User: The target is a HAD-IB family hydrolase from Campylobacter.

Target sequence: MQSEIYAFFDFCETITNFQTLEAFLPIIKNCNPNYSEENNFKRRKEYSELDLQYPTYEVLIDCPIHKVKHKAKEFIYDRVLKNINNNILNKLFWHQDQGHIVAIVSGGLSIYIDEFANLYDIKHVVAVDLECQAGVFTGNIDGIHTMQERKLYKLSQIFDIRNIDLENSYAYSDCVSDIPLLSFVGNPYVVECGKDVRWAKLLNFNIIKGN

Starting nanobody, numbered sequentially along the chain: EVQLQASGGGLVQAGGSLRLSCAASGRTSYMILMAWFRQAPGKEREFVTAIGIDGSDTSYTDSVKGRFTISRDNAKNTVYLEMNSLKPEDTAVYYCATSPNLYDDTRYRPEGYNYWGQGTQVTVSS

Predicted starting complex, target first:
């Protein structure tokens, strides 16, 4: 059984210099032709009265898939490609040049991260998938939320861990909630983005500047 | 790795036209932004124009605006510069360059670009 060197990258404030989900959701609110504050108020009341789990992404409720895909491509070109951490992108390219398997592991939405991955020939994206029915989004997540320790769980569902050379593999992230991912590999890197990185130094993680 | 080969330069009379081409080979992720710069004798390399990968994010230096048009053909990994109403002050070696992202702050400076072609000479006689 042959193991491979992997390089796992968080997206927000790791590859990019900003929180992409916080920037993307308002764009969807503005383009969703079925977005209605009145309907949202009624729906919140109905779900509360029936003790139902409210959808995670209200702005996506009943939004046509094609409109979100269009906005995802625009978002990548207009915002993401202009706000990349250069040093991290260079590391990603170095991993590709070495034949390492590069994967994005993110709490952001796969619908826009996939557009980025296509541009940079990144074969693997482990991110939040959206539930859809009859050509629209429901506002619910499809499957497991890709956050914190759940990143490792979702990663283990997609990759056979026996094929990963963990000691020689890499992980890049900016936040303490990714300690499980960073501890998973022998070469953890924490991106210094103006936040306190003393936790990373205590855990003997490498520190890298974004730019 | 990206290799860039610029061509299409030459000698032309003032008011004339030329079309430059820059063929790129290698990974398209390094060609997210493509640009033309020029360098006249005794002067520093200066920005002329740039275009993003989707063909719609174009920038022009003021002295060429309305006269020069940048375009790209992603199937051929080639960027073009249509130069019309050429003036003697357009005389320079024209260089194509690429960047792996759309950096707004540095796209107008040579330091924003990772790969460079050898250049092609454009000479505009009066």
């Amino acid at each position: 059984m042959q193991s491979e060197i992997y390089a796992f990258f968080d997206f927000c404030e790791t590859i990019t210099n900003f929180q992409t989900l916080e920037a993307f959701l308002p764009i969807i609110k503005n383009c969703n032709p079925n977005y209605s504050e009145e309907n949202n108020f009624k729906r919140r009341k109905e779900y509360s009265e029936l003790d139902l789990q409210y959808p995670t992404y209200e702005v996506l409720i009943d939004c046509p898939i094609h409109k979100v895909k269009h906005k995802a491509k625009e978002f990548i070109y207009d915002r993401v490609l202009k706000n990349i951490n250069n040093n991290i992108l260079n590391k990603l390219f170095w991993h590709q040049d070495q034949g390492h398997i590069v994967a994005i592991v993110s709490g952001g939405l796969s619908i826009y991260i996939d557009e980025f991955a296509n541009l940079y020939d990144i074969k693997h994206v482990v991110a939040v998938d959206l539930e859809c029915q009859a050509g629209v989004f429901t506002g619910n997540i499809d499957g497991i939320h890709t956050m914190q320790e759940r990143k490792l769980y979702k990663l283990s569902q997609i990759f056979d861990i026996r094929n990963i050379d963990l000691e020689n593999s890499y992980a890049y992230s900016d936040c303490v909630s990714d300690i499980p991912l960073l501890s998973f590999v022998g070469n953890p890197y924490v991106v210094e983005c103006g936040k306190d990185v003393r936790w990373a130094k205590l855990l003997n993680f490498n520190i890298i500047k974004g730019n | 790795e990206v290799q860039l080969q610029a061509s299409g330069g030459g000698l032309v009379q003032a008011g004339g036209s030329l079309r430059l081409s820059c063929a790129a080979s290698g990974r398209t992720s390094y060609m997210i932004l493509m640009a033309w710069f020029r360098q006249a004798p005794g002067k520093e390399r200066e920005f002329v124009t740039a275009i993003g990968i989707d063909g719609s994010d174009t920038s022009y230096t003021d002295s060429v605006k309305g006269r020069f048009t940048i375009s790209r053909d992603n199937a051929k990994n080639t960027v073009y510069l249509e130069m019309n109403s050429l003036k003697p002050e357009d005389t320079a070696v024209y260089y194509c360059a690429t960047s792996p992202n759309l950096y707004d702050d540095t796209r107008y400076r040579p330091e924003g670009y990772n790969y460079w072609g050898q250049g092609t000479q454009v000479t505009v006689s009066s």

All structures here are predicted, and the binding outcomes are computed from them, not measured.

For the first trial, is predicted binding increased, decreased or unchanged by the nanobody mutation D104E?

Reply: Increased, by a large margin. In CDR3, D104 only grazes target K82, whereas E104 lies against it and forms a salt bridge. The extra methylene probably gives the carboxylate the reach it needs. Binder Y103 also gains contact with target K82 and I84, including a hydrogen bond to the I84 backbone. This becomes the current lead.

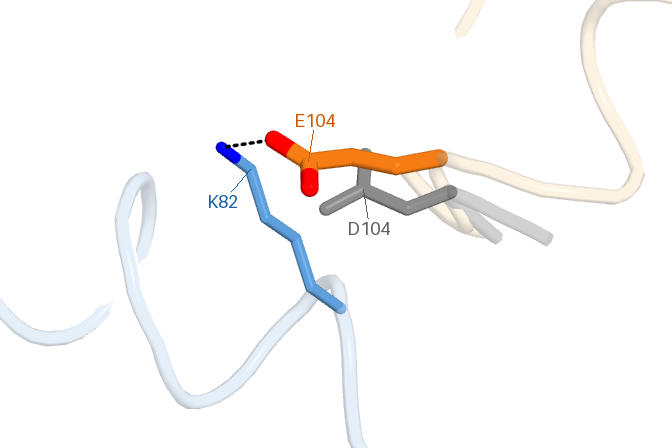
D104E beside target K82, with the old side chain in gray, the new one in orange and target residues in blue. Only one of the repeated predictions is pictured each time, with dashes for its possible hydrogen bonds; a bond that most other predictions lack is treated as absent in the text.

User: Is predicted binding lost with N114D?

Reply: Yes, it declines. N114, in CDR3, has no lasting contact with the target, and D114 merely brushes target N90. Adding a charge without a partner may carry a cost, but the contacts don't settle the cause. The current lead stays.

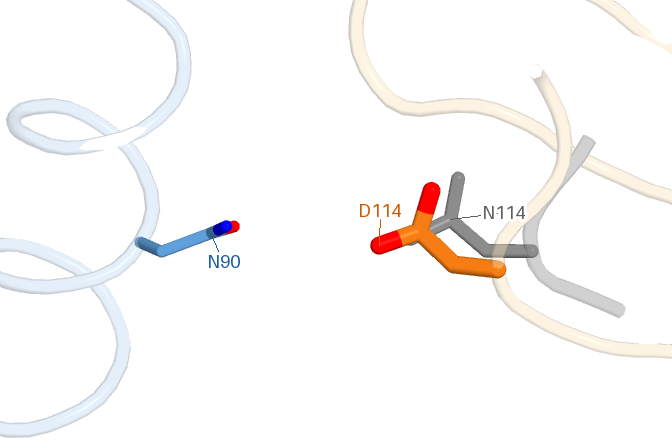
N114D with target N90.

User: Should I expect L102I and R107Y together to leave binding intact, or change it?

Reply: Expect a large change for the worse. Binder L102 rests against target Y77, L81 and K82, and its backbone hydrogen-bonds to that of L81. Binder R107 has no stable contact. The double mutant cannot be placed reliably on the target, so there are no new contacts to read. Isoleucine's branch near the backbone might disturb this part of CDR3, but either mutation could be responsible. Neither is kept.

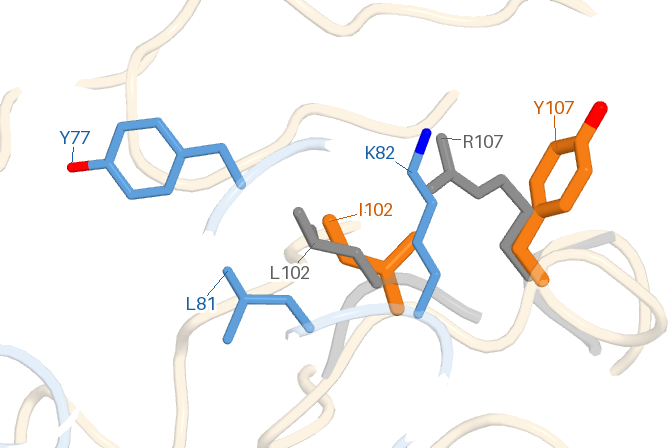
L102I and R107Y, with target Y77, L81 and K82.

User: I only have budget for variants predicted to improve binding. Does D57G qualify?

Reply: It doesn't; predicted binding goes down. D57, in CDR2, forms a salt bridge with target K82, and glycine loses touch with the target. This suggests that the lysine benefits from an acidic partner in CDR2 even with binder E104 present. D57 stays.

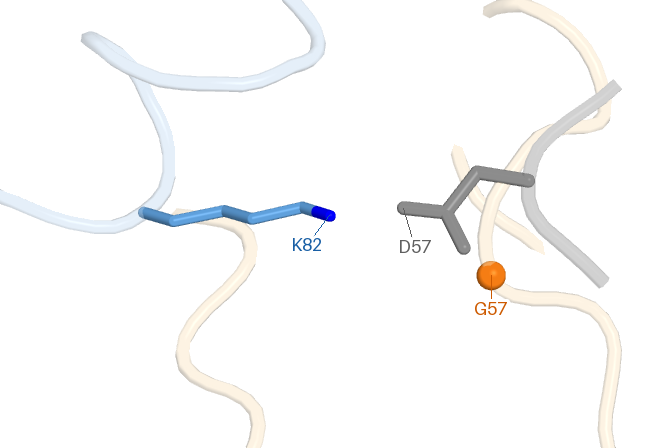
D57G with target K82.

User: How would you classify the predicted effect of Y103G on binding?

Reply: Essentially unchanged. Binder Y103 lies against target K82 and I84 and hydrogen-bonds to the I84 backbone, while G103 only skims target L81 and K82. Meanwhile, binder N101 gains contact with target I84 and a hydrogen bond to target N86. Removing the ring may let the loop settle in a way that offsets the loss. The current lead is retained.

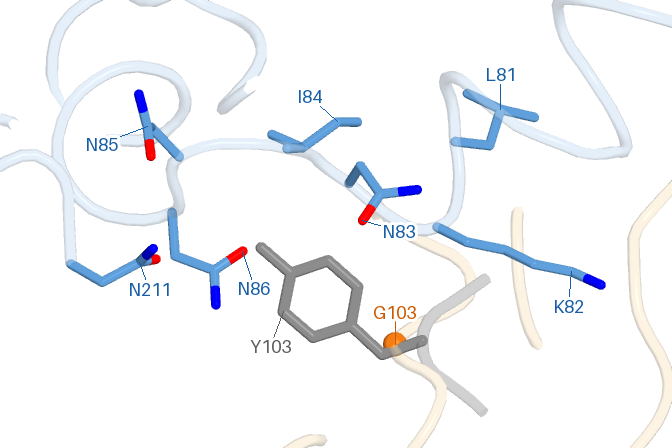
Y103G beside the target stretch from L81 to N86.

User: Does the pair Y103N and N114D cost any predicted binding?

Reply: No, binding is predicted to improve. Binder N103 gives up the tyrosine's side-chain packing but hydrogen-bonds to the backbone of both N83 and I84 in a target loop. Binder N101 again picks up target I84 and N86, and D114 just brushes target N90.

Since N114D alone was unfavorable, the gain probably comes from Y103N. A compact amide suits exposed backbone and may also leave room for N101. Both mutations enter the current lead.

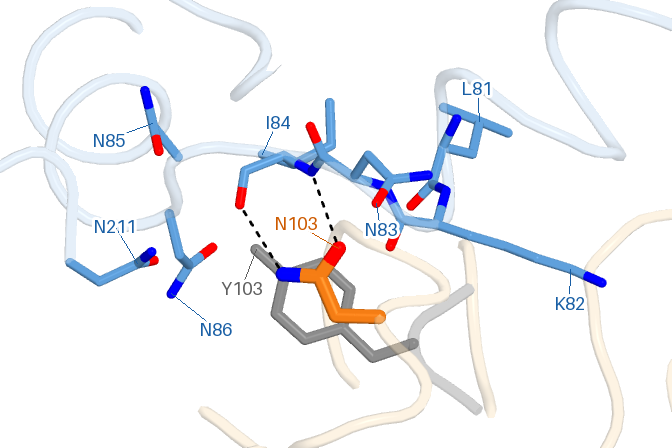
Y103N beside target L81 through N86, including N83 and I84.

User: Would L102G with R107E leave predicted binding intact?

Reply: No, it changes for the worse. Binder G102 keeps the backbone hydrogen bond to target L81 but loses the leucine's packing against L81 and target K82. Binder I32 gains contact with L81, apparently without making up the difference. Position 107 stays clear of the target as either residue. The lost hydrophobic contact is a plausible cause, though the charge reversal cannot be excluded. Both mutations are dropped.

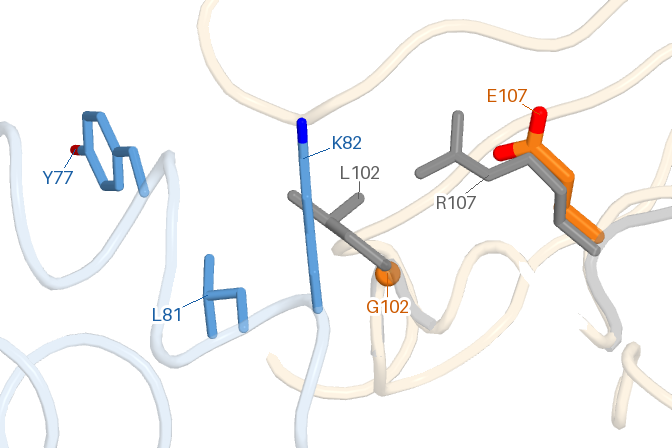
L102G and R107E, with target Y77, L81 and K82.

User: Does Y30R earn a place in a budget reserved for predicted improvements?

Reply: It doesn't; predicted binding is about flat. In CDR1, Y30 sits against target F93. R30 keeps that contact and adds a hydrogen bond to target Q96 and a salt bridge with target D97, while binder D114 gains a hydrogen bond to target N90. However, binder R27 loses its own bond to Q96, and binder S29 loses its packing with target F93 and Y120. The gains and losses seem to cancel, so Y30 stays.

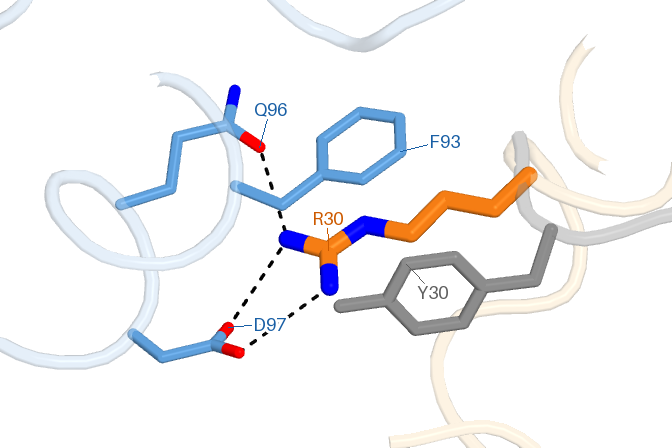
Y30R with target F93, Q96 and D97.

User: Is predicted binding increased, decreased or unchanged with N103G?

Reply: Decreased, sharply. The hydrogen bonds from binder N103 to the backbone of target N83 and I84 disappear, leaving glycine in faint contact with target L81 and K82. Glycine could stand in for tyrosine earlier, but it falls well short of asparagine, which supports the idea that those bonds matter. N103 is kept.

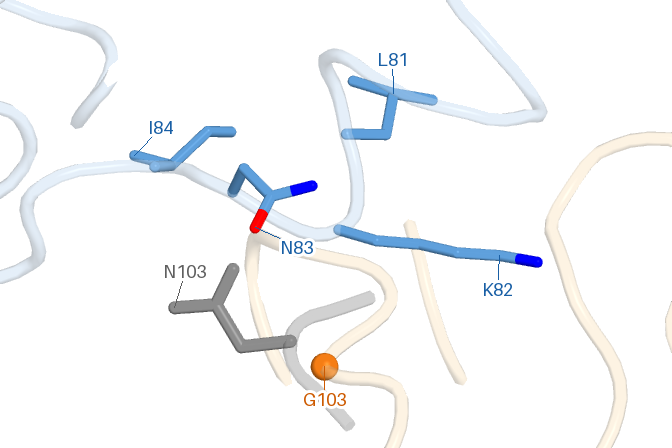
N103G with target L81, K82, N83 and I84.

User: Is predicted binding lost with N101K?

Reply: Yes, it falls steeply. Binder N101 touches target I84 and hydrogen-bonds to target N86. K101 preserves both interactions and adds packing against N86 and target L89, but binder N103 loses its bonds to the target backbone at N83 and I84. The longer side chain probably shifts the loop, sacrificing its neighbor's more valuable contacts. The current lead stands.

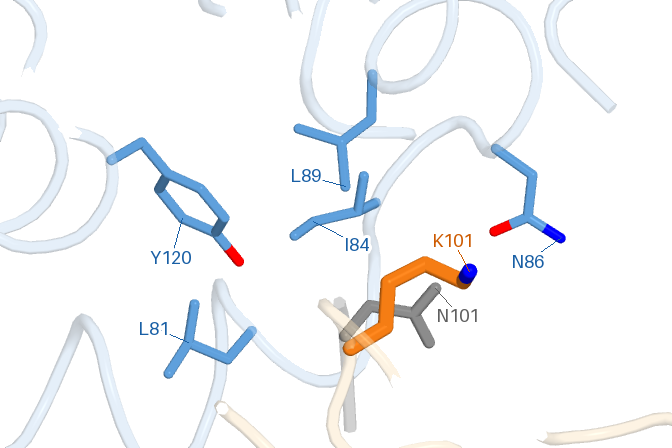
N101K with target I84, N86 and L89.

User: Should I expect N103I to leave binding intact, or change it?

Reply: Expect it to change, much for the worse. With isoleucine, the prediction finds no dependable binding arrangement. Its branched, nonpolar side chain cannot replace the asparagine's hydrogen bonds to the backbone of target N83 and I84, which is a likely reason. The mutation is not carried forward.

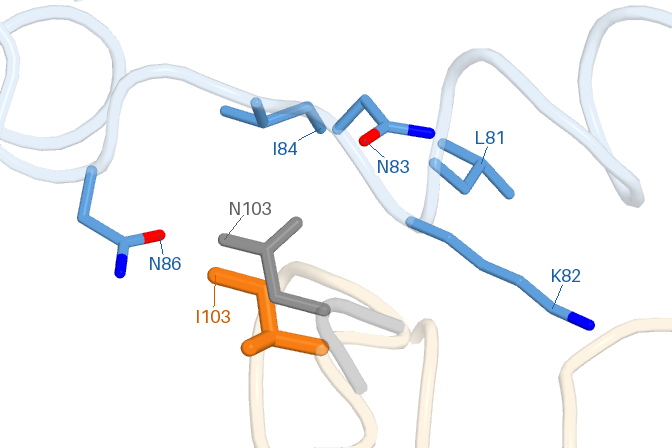
N103I with target L81, K82, N83, I84 and N86.

User: If I can only afford predicted gains, does P100F qualify?

Reply: It doesn't; predicted binding drops a long way. P100, in CDR3, nestles against target L89 and F93 and makes a backbone hydrogen bond to target Y120. F100 retains the F93 contact and that bond but loses L89.

CDR1 contacts shift too. Binder Y30 gains packing and a hydrogen bond with Y120, while binder S29 loses F93 and Y120, and binder R27 loses its bond to target Q96. Proline's compact, rigid ring probably fits this hydrophobic patch better than a bulky aromatic. P100 stays.

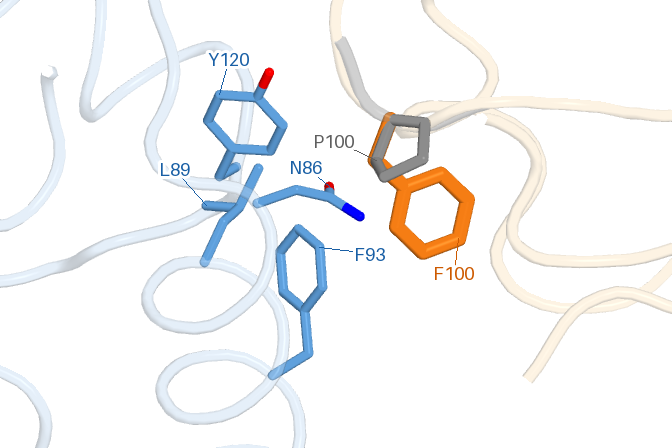
P100F with target L89, F93 and Y120.

User: How would you classify the predicted effect of D114G?

Reply: Binding is predicted to increase. Binder D114 only grazes target N90, and G114 makes no persistent contact, so no new interaction explains the gain. Glycine may remove an unhelpful charge or ease the loop's shape, consistent with the earlier cost of N114D. G114 joins the current lead.

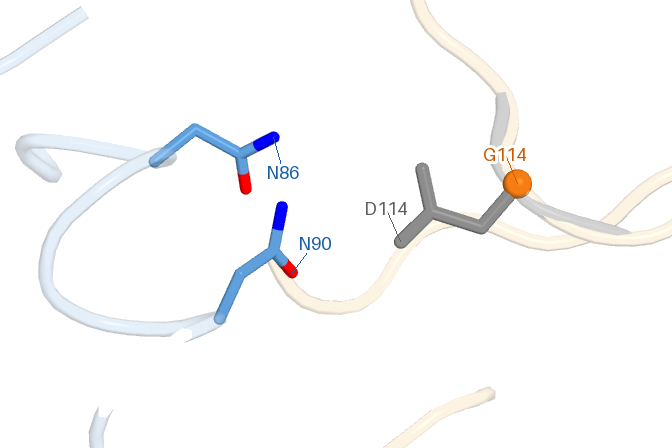
D114G with target N86 and N90.

User: Does S29I lose predicted binding?

Reply: Yes, it declines. In CDR1, S29 lies against target F93 and Y120 and hydrogen-bonds to the backbone of target L119. I29 keeps the aromatic contacts but loses the bond, while binder I32 gains contact with L119. Even among hydrophobic neighbors, a small hydroxyl that reaches the backbone seems more useful than added bulk. S29 is retained.

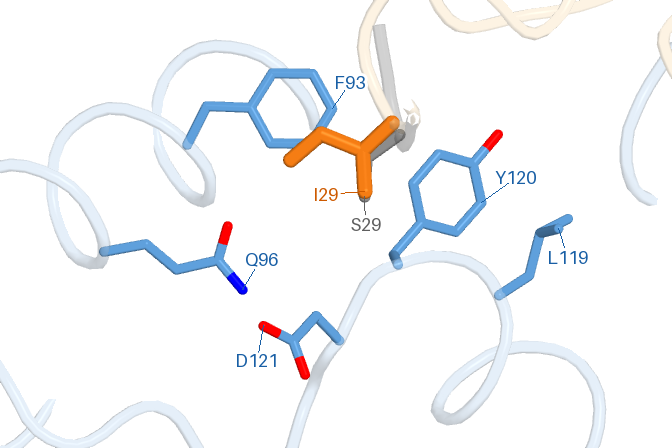
S29I with target F93, L119 and Y120.

User: Would N103Y leave predicted binding intact, or change it?

Reply: Change it, greatly for the worse. The restored tyrosine leans on target K82, and binder E104 also gains packing there. But the asparagine's bonds to the backbone of target N83 and I84 are gone, and binder N101 loses contact with I84. The ring appears to trade a close polar fit for less useful surface contact. N103 stays.

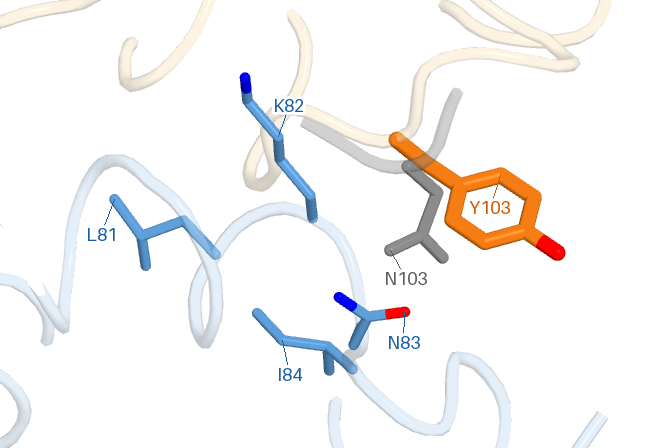
N103Y with target L81, K82, N83 and I84.

User: Which design comes out best overall, and what does this target want from a binder?

Reply: The best design carries Y103N, D104E and N114G relative to the start. It is predicted to bind far better than the starting nanobody, and its interface is modelled with confidence.

Final sequence: EVQLQASGGGLVQAGGSLRLSCAASGRTSYMILMAWFRQAPGKEREFVTAIGIDGSDTSYTDSVKGRFTISRDNAKNTVYLEMNSLKPEDTAVYYCATSPNLNEDTRYRPEGYGYWGQGTQVTVSS

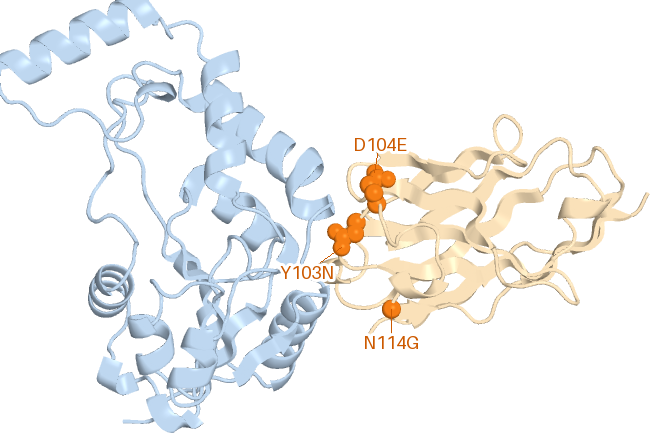
The final complex, with the target in pale blue, the binder in pale orange and side chains that differ from the start as orange spheres.

The predictions favor a closely fitted CDR3. They prefer a compact proline at binder 100 against target L89 and F93, and asparagines at 101 and 103 to hydrogen-bond with target N86 and the N83 and I84 backbone. Glutamate at binder 104 reaches target K82 better than aspartate. Leucine at binder 102 covers target L81 and K82, although it was only changed alongside position 107.

In CDR1, they favor a small hydrogen-bonding serine at 29 for the backbone of target L119. Binder 30 accepts tyrosine or arginine against target F93. Binder R27 pairs with target Q96 and D97, and binder I32 meets target Y120. In CDR2, I53 and D54 meet target Y77, but like R27 and I32 they are untested. Binder D57 seems worth keeping, though its salt bridge is not among the final contacts.

The predictions argue against extra bulk at binder 29, 100 and 101, against glycine, isoleucine or tyrosine in place of N103, and against aspartate at 114. Above all, they disfavor new contacts that come at the expense of hydrogen bonds to the target's backbone.